# Side-chain replacements in a nanobody against profilin

The starting design was a 122-residue nanobody, modelled against two helices and the neighboring loops of profilin, an actin-binding protein, from Aspergillaceae.

Target sequence: MGAHSAVWQQYVDSSLMGSGQFDKAAILSPDFSGVEASSPGFTISPQEIQGIGSAFGDSTWAMQNGVTIGGEKFLAIKADDQSVYGKKGKEGVVIVRTPSCIMIGHHTEAVQTTNAAAAIEKVGDYLRGGK

Starting nanobody: QVQLQESGGGLVQPGGSLRLSCAASGFTSSIHVMYWVRQAPGEGREWVSVISVDSGKTYYADSVKGRFTIARDNVKNTLYLLMDSLKSDDTAVYYCAALAIDSYSYGLPPHWGQGTQVTVSS

Predicted structure:
């Protein structure tokens, strides 16, 4: 268990969970070494973090292998050096890389992945310095 | 009025060293995270190094690990990036950024400096 970060917990609670698009959200360290903050009960194992890092490092591998988060496998529908989106049926994960952190949002079947992605990518743009 | 001001960039030979500074002023909230990014001509922004002020943890991009050191001087309220063993690939504008929490408790955008040019050429 990594150290809890007050500022990253505020991003999880307000910017991610507060968007209404996610039932679970988390923020990882920018080097994929641990979890900085998470919504209650959203547990991401070290092995799963390494898989996410691999997906960002190799998009072909990501599209072939997907990512596992919370013990559930999501097939990649988008992967590049900035974002990885995964689907499991109508549920999905949207993962966004920024200079200071990695953000993860899980959405239920009630939410369209494109809407979830729009919400988290807006936060990512702020963190990437697009102002 | 919040300001981040970078300095210490310049022209240096491969294998050389530089120390970048980022002076922070005007913050009324606690700064929780500070970091460096860089942007080479025609490229997107690339993260370099992050320091979590709360925990003291530091993080480095693979491209700079072992060569760069991030540090913060709380007395001077200044962030540093010590760059050793510089390579031509390190040529970029280096930007400092800070995240602080204000009284309204939203995930506000980071504050950014104006950048300082680092050029590594033989």
């Amino acid at each position: 268990m990594g150290a809890h970060s007050a500022v990253w917990q505020q991003y999880v609670d307000s910017s991610l969970m507060g968007s209404g698009q996610f039932d679970k959200a988390a923020i990882l360290s920018p080097d994929f070494s641990g979890v900085e903050a998470s919504s209650p009960g959203f547990t991401i194992s070290p092995q799963e973090i390494q898989g996410i890092g691999s997906a960002f490092g190799d998009s072909t591998w990501a599209m072939q292998n997907g990512v596992t988060i919370g013990g559930e496998k999501f097939l990649a529908i988008k992967a590049d050096d900035q974002s990885v989106y995964g689907k499991k049926g109508k549920e999905g994960v949207v993962i966004v890389r920024t200079p200071s952190c990695i953000m993860i949002g899980h959405h239920t079947e009630a939410v369209q992945t494109t809407n979830a992605a729009a919400a988290i990518e807006k936060v990512g743009d702020y963190l990437r310095g697009g102002k | 009025q919040v300001q981040l001001q970078e300095s210490g960039g310049g022209l240096v030979q491969p294998g050389g060293s530089l120390r970048l500074s980022c002076a922070a002023s005007g913050f009324t909230s606690s700064i929780h995270v500070m970091y460096w990014v860089r942007q080479a001509p025609g490229e997107g922004r690339e993260w370099v190094s992050v320091i979590s002020v709360d925990s003291g943890k530091t993080y480095y991009a693979d491209s700079v690990k072992g060569r760069f050191t991030i540090a913060r001087d709380n007395v001077k309220n200044t962030l540093y990036l010590l760059m050793d063993s510089l390579k031509s690939d390190d040529t970029a504008v280096y930007y400092c950024a800070a995240l602080a929490i204000d009284s309204y408790s939203y995930g506000l955008p980071p504050h950014w400096g104006q950048g300082t040019q680092v050029t590594v050429s033989s």

Numbering runs sequentially along each chain rather than by an antibody scheme. The binder's CDR1 and CDR3 loops covered target V7, W8, Q10 and Y11 on one helix, and CDR3 also reached Y126 and L127 on the other. Its CDR2 and framework lay against the target loops around P30 and P99, with binder Y59 hydrogen-bonded to target E36.

No nanobody was made or assayed; all structures and binding effects were computed. Each variant was built from and compared with the reference, the best design up to that point.

1. The binder was changed by G107->T, and the predicted result was enhanced binding. This CDR3 glycine had only grazed target Q10, Y11 and S15. Threonine packed against Q10 and Y11, probably filling space that glycine left empty, and binder I101 gained contact with target A6. The variant became the reference.

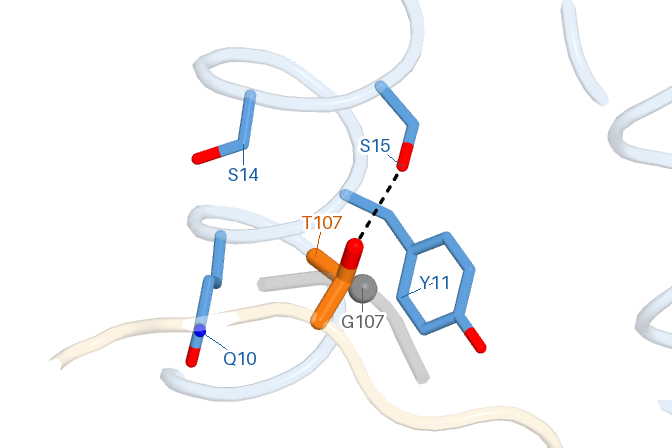
G107->T beside target Q10, Y11, S14 and S15, with the old residue gray, the new one orange and the target's residues blue. Throughout, dashed lines are the polar contacts of just the one model drawn; only those that persist from model to model count as bonds in the text.

2. With S105->T + P109->R + P110->F, the modelled binder appeared to bind far less tightly. In the reference, the binder's S105 backbone hydrogen-bonded to target Q10, its P109 brushed target Y11, and its P110 rested on target L127. The variant could not be placed reliably and was dropped. Losing both prolines may have loosened CDR3.

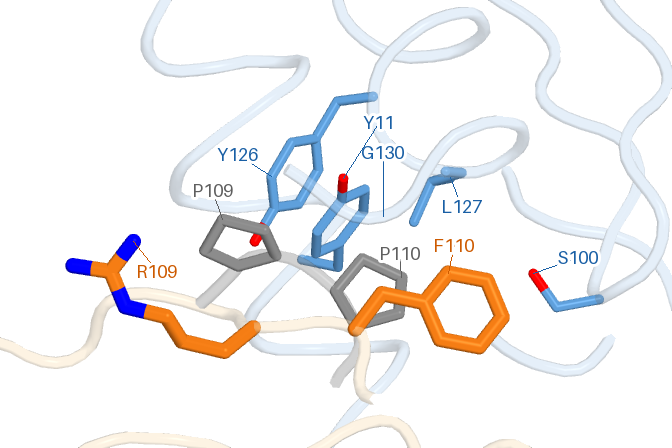
P110->F and P109->R near target Y11, Y126 and L127.

3. Relative to the reference, Y35->N + L99->I + S105->N was predicted to strongly disfavor complex formation. Binder Y35 had contacted target S100, binder L99 had covered target V7 and W8, and the binder's S105 backbone had bonded to target Q10. No dependable complex emerged. Removing a ring or moving a hydrophobic branch could have spoiled the packing, but these effects were not separated.

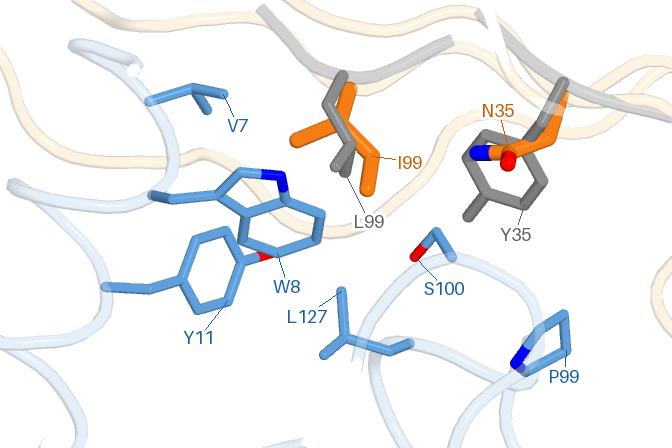
L99->I and Y35->N, laid onto the reference pose, with target V7, W8 and S100.

4. The replacement T107->I brought a large predicted impairment. Threonine had fitted against target Q10 and Y11, whereas the isoleucine variant had no convincing placement. Both side chains are beta-branched, so the extra bulk or the missing hydroxyl was the likely cause. T107 was kept.

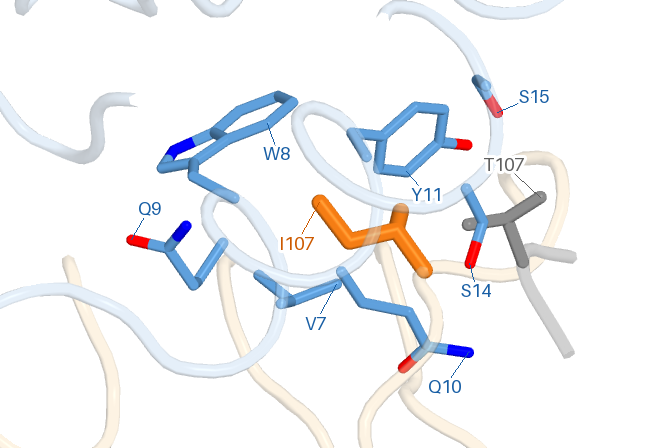
T107->I, laid onto the reference pose, with target Q10, Y11 and S15.

5. With H32->D + V33->I + S105->R, the binder was expected to hold the target much less tightly. Its CDR1 residues H32 and V33 had sat on target V7 and W8, respectively, while its S105 bonded through the backbone to target Q10. The new arrangement was uncertain. A carboxylate beside hydrophobic target V7 was one plausible liability among several.

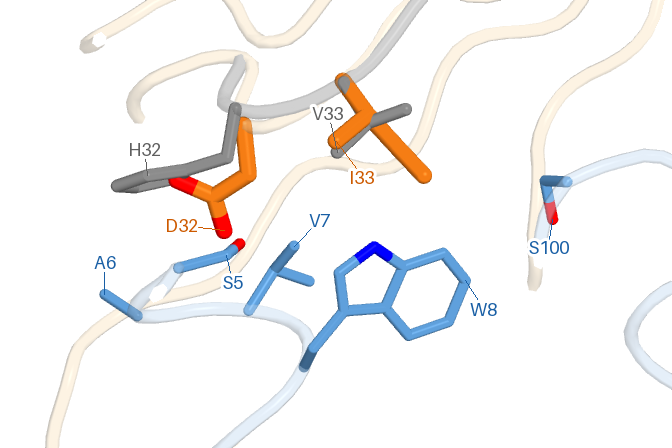
V33->I and H32->D, laid onto the reference pose, with target V7 and W8.

6. Compared with the reference, I101->F + S105->T + P110->F seemed to weigh heavily against complex formation in the prediction. Binder I101 had spanned target A6, V7 and Q10, with binder S105 also at Q10 and binder P110 on target L127. Aromatic rings may have been too bulky against the helices, although no trustworthy structure was available to show this.

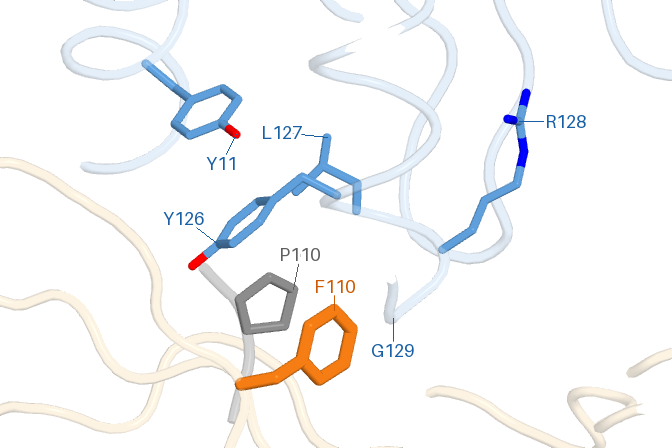
P110->F near target Y126, L127 and R128.

7. The binder was changed by S52->N, with essentially no net effect on predicted binding. This CDR2 serine had made no consistent target contact. The longer asparagine just reached target S5 and E36, apparently too lightly to matter. The reference still carried only G107->T.

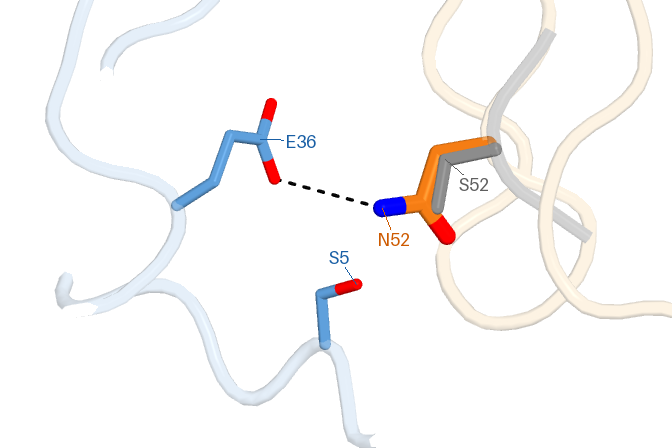
S52->N near target S5 and E36.

8. With Y35->E + D54->S + A100->V, computed binding was far weaker. Binder Y35 had leaned on target S100, binder D54 had hydrogen-bonded to the backbone of target A6, and binder A100 had skimmed target V7. The variant's position was unresolved. A buried charge, a lost hydrogen bond or crowding might each have contributed.

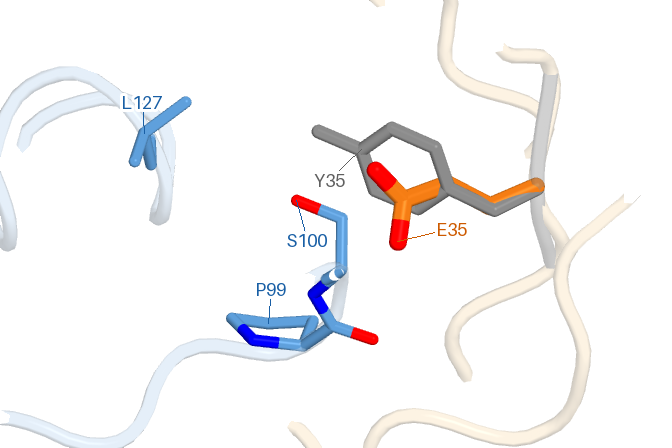
Y35->E, laid onto the reference pose, with target P99, S100 and L127.

9. Relative to the reference, S52->N + K57->R + D102->E was predicted to favor complex formation. Unlike serine, binder N52 hydrogen-bonded to target E36, a natural pairing of amide and carboxylate. Binder position 57 traded a glancing contact with target G2 for one with S33, while position 102 still had no regular partner. Elsewhere, binder V33 gained packing on target V7, binder L99 on target Y11, and binder Y35 bonded to the target's L127 backbone. The binder's S105 lost its bond to target Q10. All three replacements were carried forward.

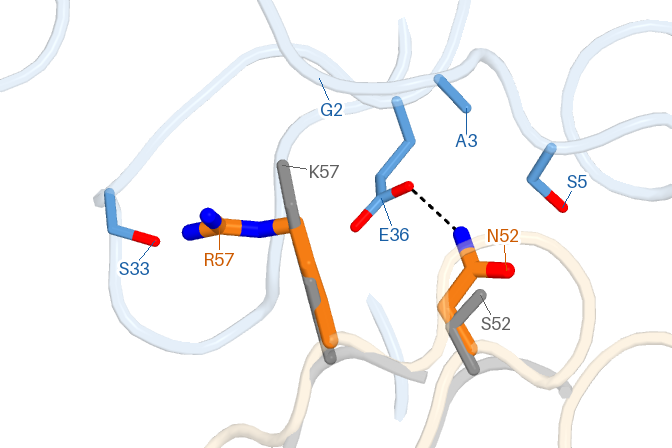
S52->N and K57->R near target G2, S33 and E36.

10. The binder was altered by H32->Y + N52->H + L108->R, and a severe predicted impairment followed. Binder H32 had touched target V7, binder N52 had bonded to target E36, and the binder's L108 backbone had bonded to target Y11. Larger side chains may have disturbed these contacts, but without a credible complex the cause remained open.

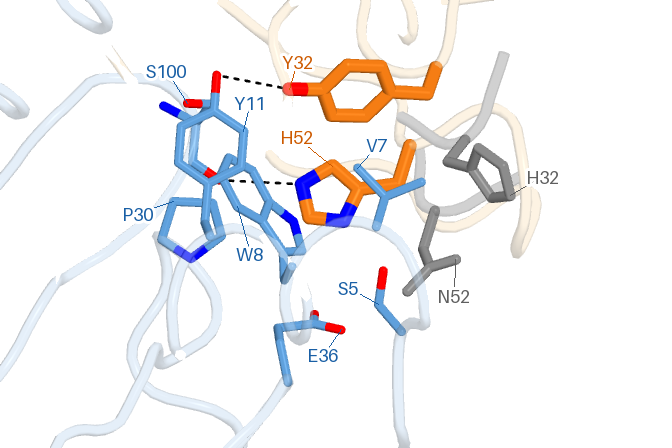
N52->H and H32->Y near target V7, W8 and E36.

11. With N52->S, the modelled binder appeared to bind less tightly. Serine lost the hydrogen bond to target E36, and binder L99 lost its packing on target L127. This reversal isolated a contribution from N52, which was retained. Since asparagine had been neutral in variant 7, its value probably depended on surroundings that let the bond form.

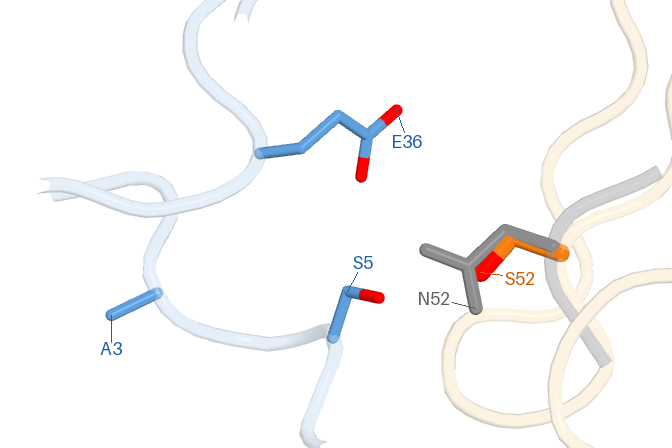
N52->S near target A3, S5 and E36.

12. Against the reference, H32->F was computed to strongly disfavor complex formation. Histidine had contacted target V7; phenylalanine reached both V7 and W8, but the nanobody shifted. Binder R57 gained a salt bridge to target E36, and binder Y106 gained packing and a hydrogen bond at target Q10. However, binder V33, Y35 and V37 lost their interactions with target V7, L127 and P99, respectively. The new contacts apparently did not compensate for the displacement, and H32 stayed.

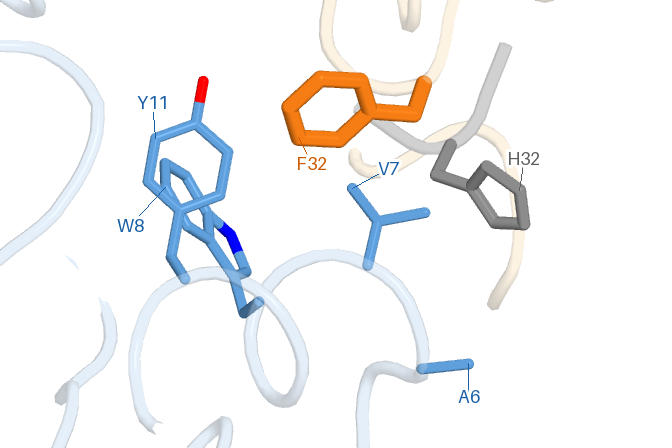
H32->F near target A6, V7, W8 and Y11.

13. Changing the binder by N52->R + I101->F + P109->R greatly impaired predicted binding. The asparagine had bonded to target E36, the isoleucine had covered target A6, V7 and Q10, and the proline had lightly met target Y11 and Y126. No reliable geometry was found. All three replacements added bulk, so crowding was possible, even though arginine can pair with glutamate.

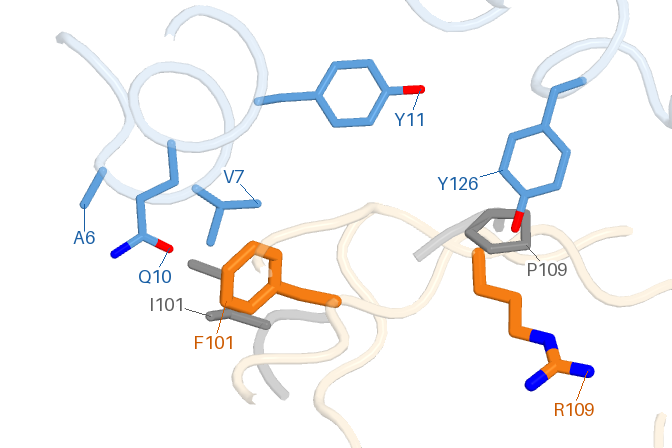
I101->F and P109->R near target A6, V7, Q10, Y11 and Y126.

14. With D54->Y + Y59->I + I101->V, the binder was predicted to bind much less tightly. Its D54 had grazed target S5 and A6, and its I101 had lain across target A6, V7 and Q10. Its Y59 had covered target S29, P30 and D31 while bonding to E36. Isoleucine offers neither tyrosine's flat ring nor its hydroxyl, a plausible cost, although the variant could not be positioned with confidence.

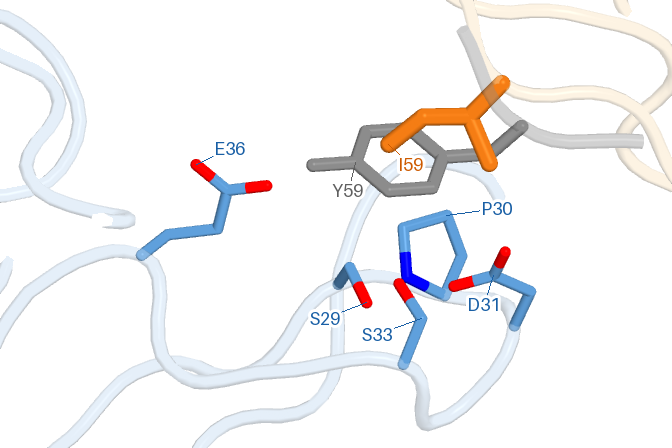
Y59->I near target S29, P30, D31 and E36.

15. Relative to the reference, Y35->F + R57->S + S105->A seemed to favor complex formation in the prediction. Binder F35 stayed against target S100 but lacked the hydroxyl that had bonded to target L127. Binder S57 gave up a faint contact with target S33, and binder A105, like serine, only brushed target Q10 and S14. These local changes did not explain the gain. It may have come from subtle resettling, since binder Y59 now packed against target E36 and the binder's T107 backbone bonded to target Y126. All three replacements were kept.

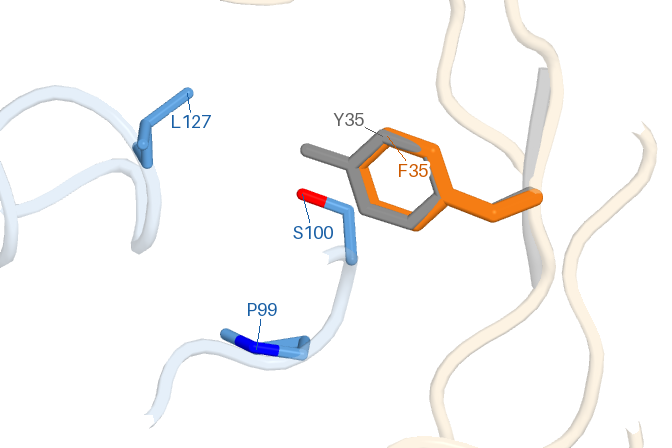
Y35->F near target P99, S100 and L127.

Variant 15 was the best design overall, with a confidently modelled interface and far better predicted binding than the start. It differed from the start by Y35->F + S52->N + K57->S + D102->E + S105->A + G107->T.

Final sequence: QVQLQESGGGLVQPGGSLRLSCAASGFTSSIHVMFWVRQAPGEGREWVSVINVDSGSTYYADSVKGRFTIARDNVKNTLYLLMDSLKSDDTAVYYCAALAIESYAYTLPPHWGQGTQVTVSS

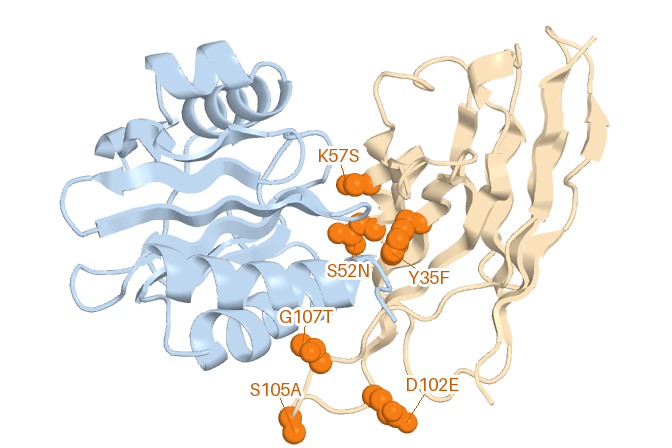
The final complex, with the target pale blue, the binder pale orange and side chains that differ from the start as orange spheres.

For this target, the predictions favored compact hydrophobic side chains at binder V33, L99 and I101 over the helix bearing target V7, W8 and Y11, with binder H32 alongside. At binder position 107, threonine was preferred to both glycine and isoleucine; in the final model it packed against target Q10 and Y11 and hydrogen-bonded to S15. Aromatic binder residues F35, W47 and Y59 covered the target loops around P30 and P99, while binder N52 and Y59 supplied hydrogen bonds to target E36. Binder P109 and P110 met target Y126 and L127.

The clearest replacements to avoid were phenylalanine at binder position 32, isoleucine at 107, and serine at 52 once asparagine had engaged the target. The predictions also disfavored combinations that put extra bulk or charge at packing positions or removed the CDR3 prolines, although no single replacement in those combinations could be blamed.